User: Here are a lipocalin-like domain-containing protein from Flavobacteriales and a nanobody designed against it.

Target: MKTLFTTLSILLMAFTTNAQNTIQLSDFESIDNTSWKGTLTYTDYQSGDLETIDVSMQFKIERDKIITNIQYPYEPNKNYKGSVKIKKNGTYFGNEKVESFTEDNGEKVLVTSYRGKDNGRKANMYMTHTLTDTTYTVSKEVVYMDTKERLVRNTYNYKKIK

Starting nanobody: EVKLVESGGGLVQPGGSLRLSCAASGFDITEYTLGWYRQTPGKQRDLVADIDEDGDTDYGDSVKGRFTISRDNTKNTVYLQMNSLKPEDTAVYYCAAHEGWLSFDPYWGQGTQVTVSS

A model of the two together, with the target as the first chain:
């Protein structure tokens, strides 16, 4: 219902007085030298089933970069170490546009977007990062350009272990 | 079919140079971040260099000043110029194409071996 969504959006904005579309590295300094363990949940393309696998991750901040080491125990050939910079005066997280950033009572929510393809179809991807002192969730939502169909492609759920 | 194909690897003496190429087919690299990664046995793939769709580059500390990544969108190809090669640069080098920073499944090439020894 359009009216219901409009009302909910207004109420959420009224409760998030620090909503903005820029970020800076200091917004994330608490993740430096942290270790995380959790799960990746996704839809398997071949079976259509919801699959959940273990993952682990470490963050380190070095000067202007956030460095990420990710391990996939069932798929170790996908383990890798990457990095990201905040660019264009805080409007980009790597190549992802910052749509919003809010912080309220110890919870940080970063929404970014980028264009790409999902299963061969052009789409806008929306990444939602939700960070607390002890938990970190990242969800990828796919919005297909041709049909406007939406789906959540995958979700990482992490708990801090160090 | 989506493919990334690396070429230009080989055996070279310390201090030598190699140029790696990665030709993409089945997709257009223009809106992708492209990268070179390397892997030695028993270790994860480490970032060597990447170049975003705007042409901004980043390098691993151990290769900065010696390696240069570049892209040619008209040839659908990414390159790695490797100068002043050292034995510790010996690895399998992989090309990758990323849509976003935390892309779960980037496109990967099959790899090309670079061996630096006297």
């Amino acid at each position: 219902m359009k009216t219901l969504f409009t009302t909910l959006s207004i109420l959420l904005m009224a409760f998030t007085t620090n909503a903005q579309n820029t970020i800076q590295l200091s917004d994330f300094e608490s993740i430096d030298n942290t270790s995380w363990k959790g799960t990746l949940t996704y839809t398997d393309y071949q079976s259509g089933d919801l699959e959940t696998i273990d993952v682990s991750m470490q963050f380190k901040i070095e000067r202007d970069k956030i460095i990420t080491n990710i391990q996939y125990p069932y798929e170790p050939n996908k383990n890798y170490k990457g990095s990201v910079k905040i660019k264009k005066n805080g409007t980009y997280f790597g190549n992802e546009k910052v749509e919003s950033f809010t912080e309220d009572n110890g919870e940080k929510v970063l929404v970014t977007s980028y264009r790409g393809k999902d299963n061969g179809r052009k789409a806008n991807m929306y990444m939602t990062h939700t960070l607390t002192d002890t938990t970190y969730t990242v969800s990828k939502e796919v919005v297909y350009m041709d049909t406007k169909e939406r789906l959540v492609r995958n979700t990482y759920n992490y708990k801090k272990i160090k | 079919e989506v493919k990334l194909v690396e070429s230009g690897g080989g055996l070279v003496q310390p201090g030598g140079s190699l140029r790696l190429s990665c030709a993409a087919s089945g997709f257009d690299i223009t809106e992708y971040t492209l990268g070179w990664y390397r892997q030695t046995p028993g270790k994860q793939r480490d970032l060597v260099a990447d170049i975003d769709e705007d042409g901004d580059t980043d390098y691993g500390d151990s290769v900065k000043g010696r390696f240069t990544i570049s892209r040619d969108n008209t040839k659908n190809t990414v390159y790695l110029q490797m100068n002043s090669l050292k034995p510790e640069d010996t690895a399998v080098y992989y090309c990758a194409a990323h849509e976003g920073w935390l892309s779960f499944d980037p496109y990967w090439g099959q790899g090309t071996q670079v061996t630096v020894s006297s």

How does the nanobody sit?

Model: With both chains numbered sequentially, its CDR3 places W101, L102 and F104 against largely hydrophobic residues on the target's strands. CDR2 aspartates form salt bridges with target lysines, and framework R45 pairs backbone to backbone with target K81. All structures and binding effects here are computed predictions, not measurements.

User: What does T33->S do in CDR1?

Model: T33 only grazes target N95. Predicted affinity is essentially unchanged, so the parent sequence, meaning the best design so far, keeps threonine. Serine rests against N95, while binder W101 loses a hydrogen bond to the backbone of target S83. Threonine's methyl group appears to contribute little.

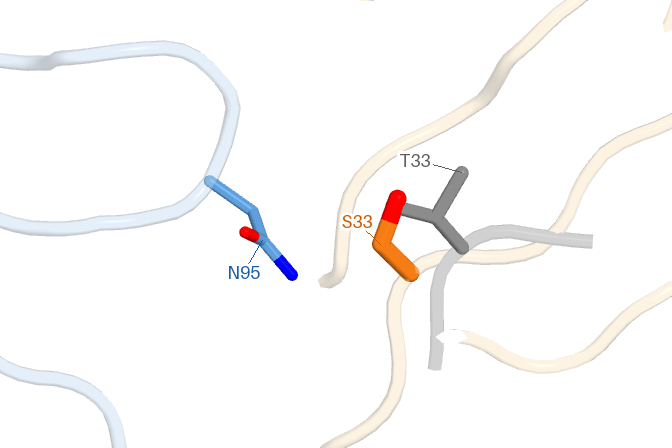
T33->S beside target N95, with the old side chain gray, the new one orange and target residues blue. Only one of the repeated predictions is pictured each time, with dashes for its possible hydrogen bonds; only those that persist from model to model count as bonds in the text.

User: What about W101->Y with D105->Q in CDR3?

Model: W101 touches target F59, T68, S83, V84 and F93, and D105 forms a salt bridge with target K78. The pair is computed to be strongly favorable and enters the parent sequence. Y101 leaves F59 but hydrogen-bonds to T68, while Q105 hydrogen-bonds to K78 and meets target Y72. A smaller ring with a hydroxyl may suit this partly polar site, though neither edit can be credited alone.

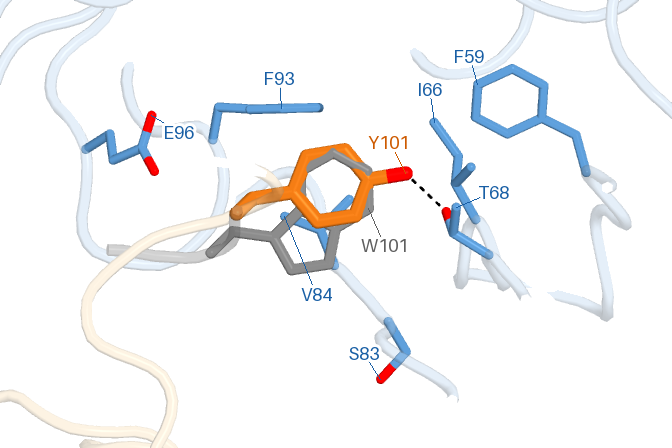
W101->Y among target F59, T68, S83, V84 and F93.

User: And S103->T?

Model: S103 touches target M127, and its backbone hydrogen-bonds to target N154. This step is computed to be about neutral, so serine stays. Threonine keeps both contacts and adds target Y114, apparently to little effect.

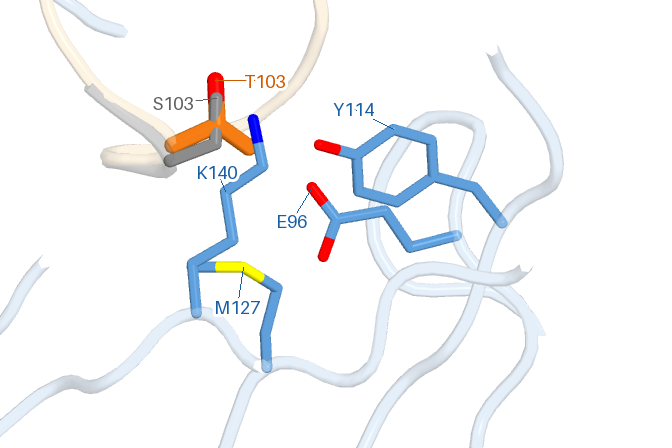
S103->T near target Y114 and M127.

User: What happens with G100->V?

Model: G100 in CDR3 brushes target N95 and E96. Predicted affinity is lower with valine. It contacts target E96 and Y114, but the nanobody shifts, and salt bridges from binder D52 to target K87 and binder E99 to target K140 disappear. The loop may need glycine's small size or flexibility.

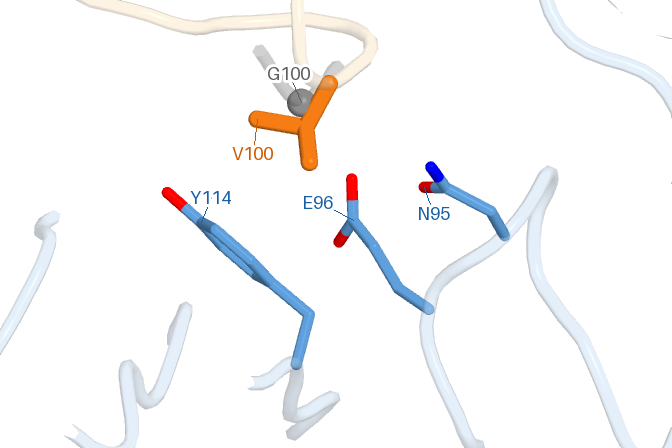
G100->V beside target N95, E96 and Y114.

User: How does Y101->T fare?

Model: Y101 lies against target T68, S83, V84 and F93, hydrogen-bonding to T68. The edit is computed to be unfavorable. Threonine contacts only target E96, and binder L102 loses target Y136 and V138. Threonine is probably too short to fill the ring's space.

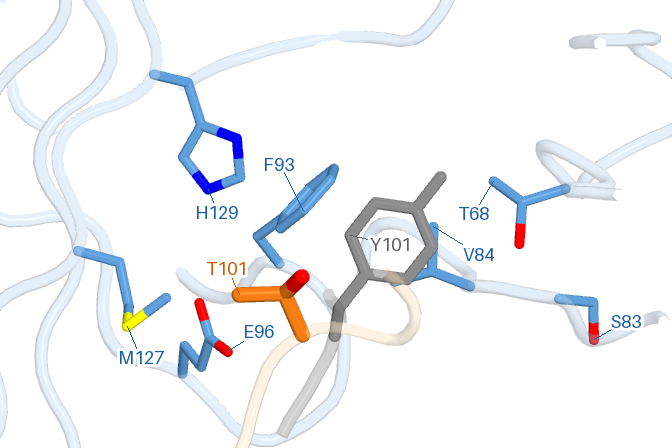
Y101->T among target T68, V84, F93 and E96.

User: What about its neighbor, with L102->P?

Model: L102 nestles against target I70, Y136 and V138. With proline, predicted affinity is much lower. It meets target Y80 and G82 instead, while binder S103 loses target M127 and N154, and binder F104 loses target L40. Proline's constrained backbone likely reshapes the loop.

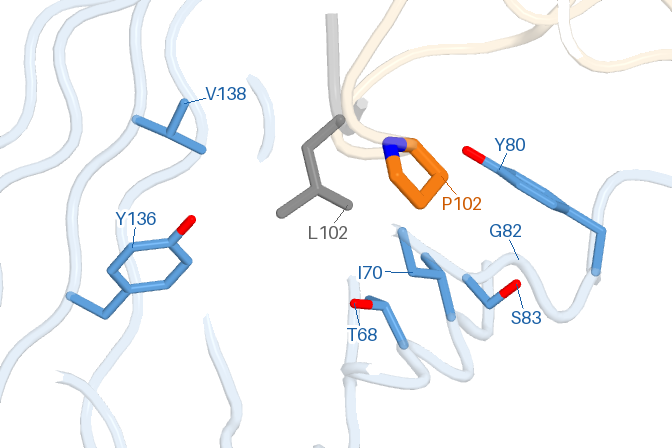
L102->P with target I70, Y80, G82, Y136 and V138.

User: Suppose L102->Y comes with Q105->D?

Model: L102 has those same hydrophobic partners, while Q105 touches target Y72 and hydrogen-bonds to K78. Together the edits are computed to be unfavorable. Y102 keeps leucine's partners, adds target T68 and H129, and hydrogen-bonds to Y136, but D105 scarcely reaches K78 and binder S103 loses its hold on M127 and N154. Crowding by tyrosine, the loss of glutamine, or both could be responsible.

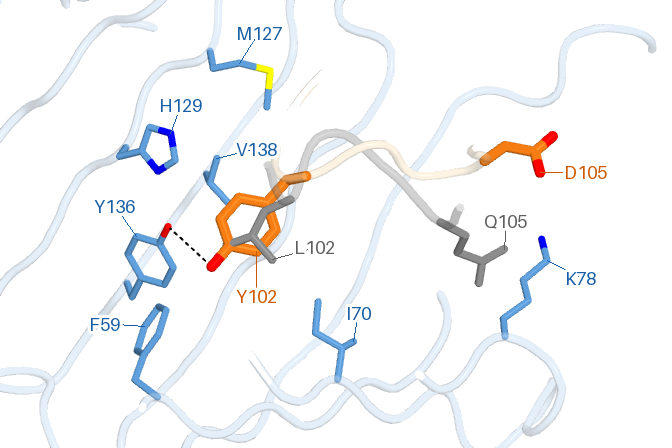
L102->Y and Q105->D with target I70, K78, H129, Y136 and V138.

User: What does D52->G do in CDR2?

Model: D52 forms a salt bridge with target K87. Predicted affinity is higher with glycine, which joins the parent sequence. G52 makes no lasting target contact, so the contacts do not explain the gain.

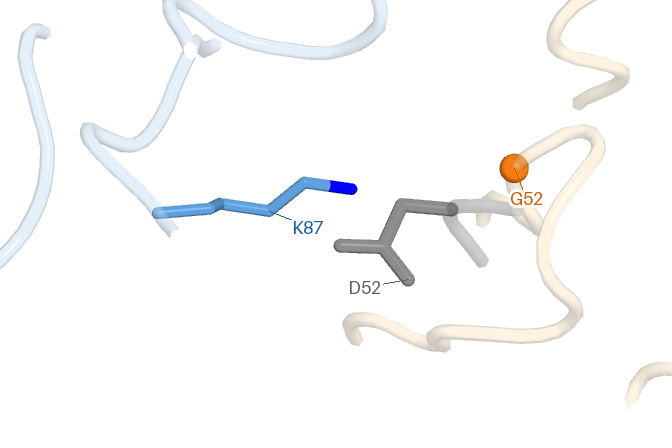
D52->G near target K87.

User: And T33->I, back in CDR1?

Model: T33 still only skims target N95. This step is computed to be favorable and is carried forward. Isoleucine settles against N95, and binder W108 gains contact with target K78. Since serine also reaches N95 without benefit, the larger nonpolar side chain may be what matters.

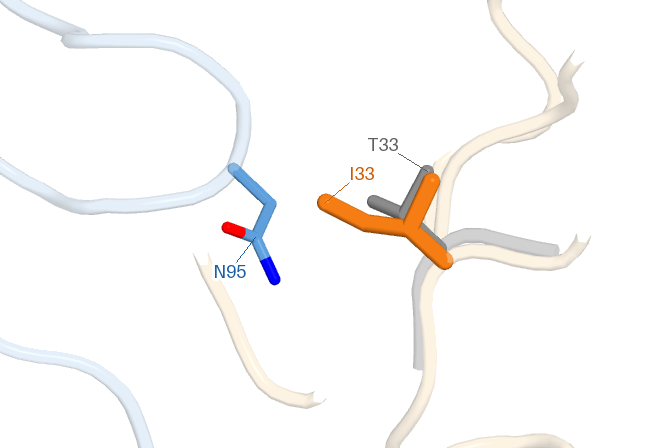
T33->I beside target N95.

User: How about E99->Q in CDR3?

Model: E99 forms a salt bridge with target K140 and hydrogen-bonds to target Y114 and, through its backbone, N95. The amide leaves predicted affinity lower. Q99 has just a backbone hydrogen bond to Y114, suggesting that the negative charge helps anchor the loop.

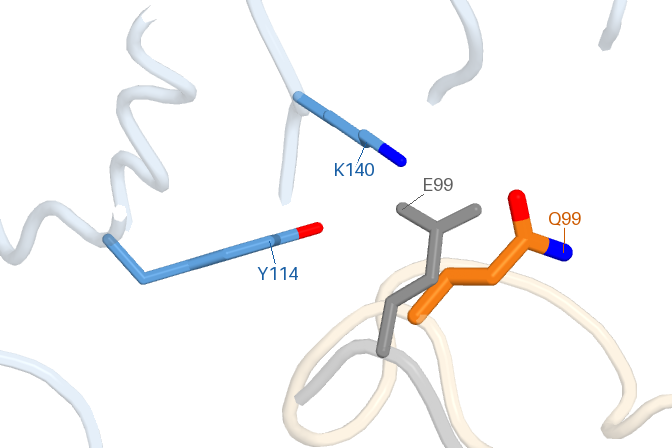
E99->Q near target Y114 and K140.

User: What follows from F104->Y?

Model: F104 sits against target L40, Y42 and N154. The edit is computed to be strongly unfavorable. Tyrosine touches the same residues, so the contacts offer no explanation. One possibility is the cost of burying a hydroxyl without a partner.

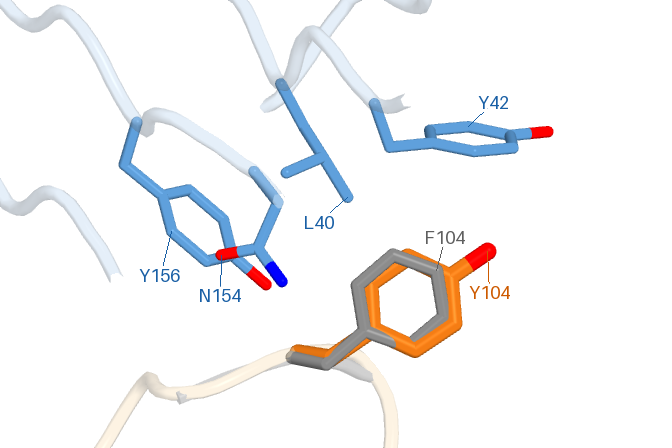
F104->Y among target L40, Y42, N154 and Y156.

User: What if E99->Q is combined with L102->F?

Model: E99 engages target N95, Y114 and K140, and L102 now touches target M57, Y136 and V138. Predicted affinity is lower for the pair. Q99 only leans on Y114, F102 moves to target F59, T68 and H129, and binder Y101 loses its hydrogen bond to T68. Both lost charge and added bulk may contribute.

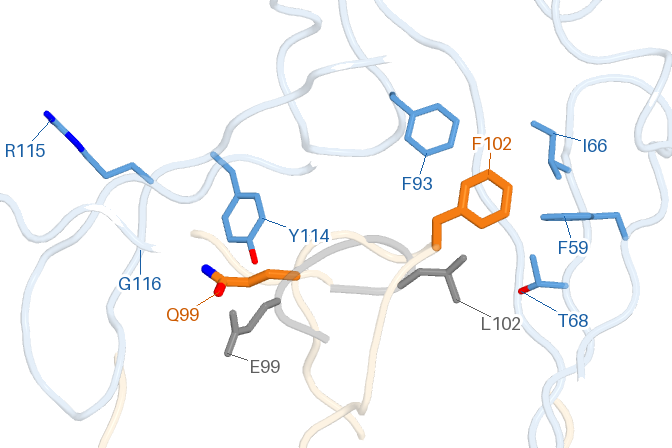
E99->Q and L102->F with target F59, T68, F93 and Y114.

User: And L102->F by itself?

Model: Leucine again starts against target M57, Y136 and V138. Here predicted affinity is much lower than for the parent sequence. The ring meets target F93, H129 and V138, while binder Y101 again loses its bond to target T68. As with tyrosine, an aromatic ring seems to disturb neighboring loop residues. The contacts leave unclear why the double edit suffers less.

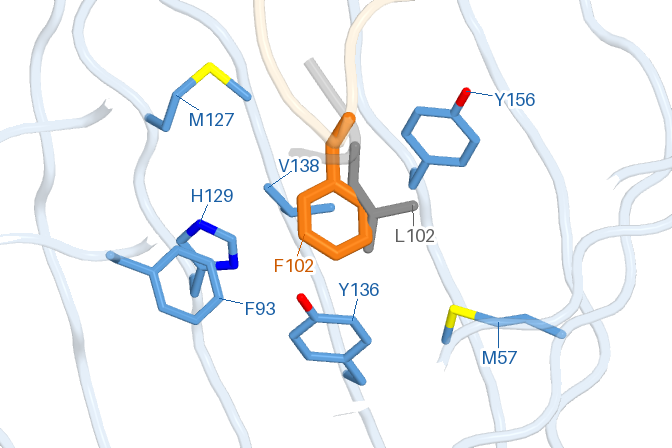
L102->F among target M57, F93, H129, Y136 and V138.

User: What does P106->V do?

Model: P106 in CDR3 rests on target Y80. Valine is computed to be highly unfavorable. It finds no stable target contact, binder L102 loses target M57, and binder E99 loses its hydrogen bond to target Y114. Proline probably braces the loop as well as covering Y80.

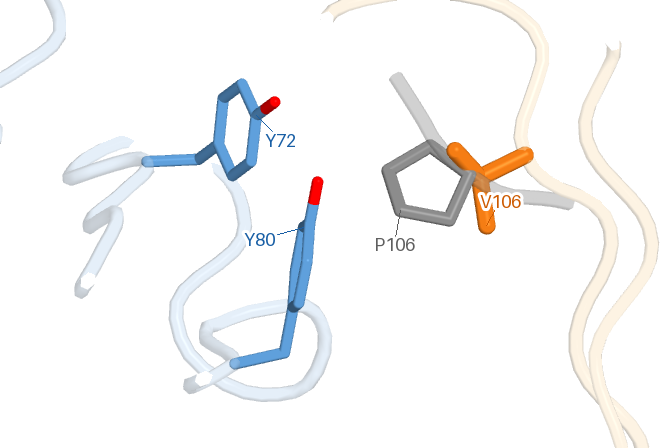
P106->V near target Y72 and Y80.

User: How do G100->S and F104->Y fare together?

Model: G100 lightly touches target N95 and E96, and F104 contacts target L40, Y42 and N154. Predicted affinity is far lower. The nanobody shifts, with S100 hydrogen-bonding to E96 and Y104 to target E75 and K78, away from Y42 and N154. The new polar bonds apparently cannot replace the original fit. Because F104->Y is very costly alone, serine's share is uncertain.

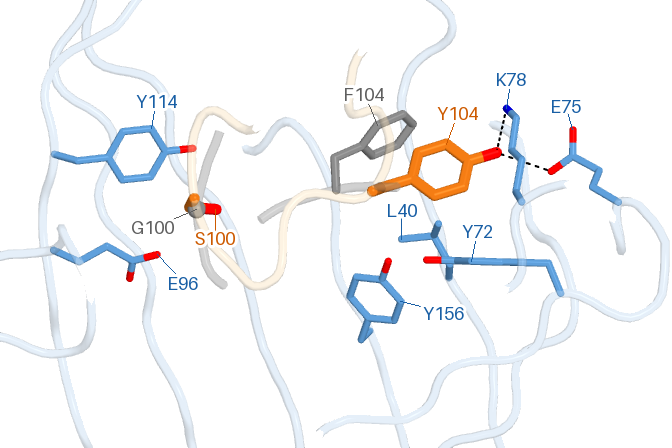
G100->S and F104->Y with target L40, E75, K78, E96 and Y114.

User: Which design comes out best overall?

Model: The one carrying T33->I, D52->G, W101->Y and D105->Q. Its predicted affinity is much higher than the starting design's, and its interface is modelled with confidence.

Final nanobody: EVKLVESGGGLVQPGGSLRLSCAASGFDITEYILGWYRQTPGKQRDLVADIGEDGDTDYGDSVKGRFTISRDNTKNTVYLQMNSLKPEDTAVYYCAAHEGYLSFQPYWGQGTQVTVSS

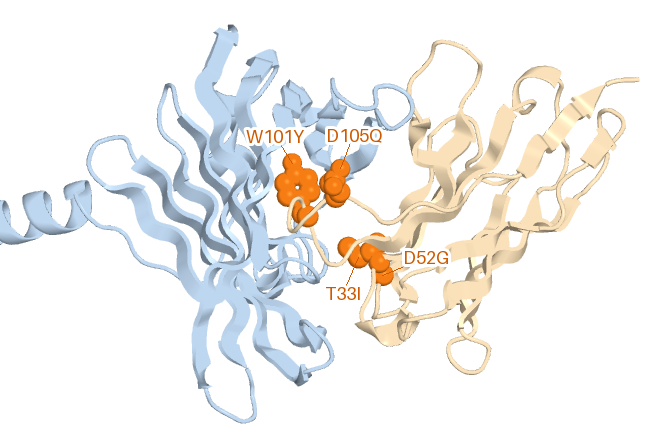
The final complex, with the target pale blue, the binder pale orange and side chains that differ from the start as orange spheres.

User: What does this target want from a binder?

Model: The predictions favor a closely fitted CDR3. That means tyrosine at 101 reaching target T68 and F93, leucine at 102 against target M57, Y136 and V138, and phenylalanine at 104 beside target L40 and Y42. Around these, they favor a negative charge at 99 for target K140, glycine at 100 and proline at 106 on target Y80. Glutamine at 105 belongs to the best design, though its effect is never isolated, and 103 accepts serine or threonine.

Outside CDR3, they favor isoleucine at 33 and glycine at 52. Binder D54, D56 and D58 pair with target lysines, and framework R45 and L47 bond to the backbone of target K81, although no step tests these positions.

The predictions disfavor aromatic rings or proline at 102, a hydroxyl on the ring at 104, threonine at 101, glutamine at 99 and valine at 100 or 106. Extra contacts tend not to help when they come with a displaced loop or a shifted nanobody.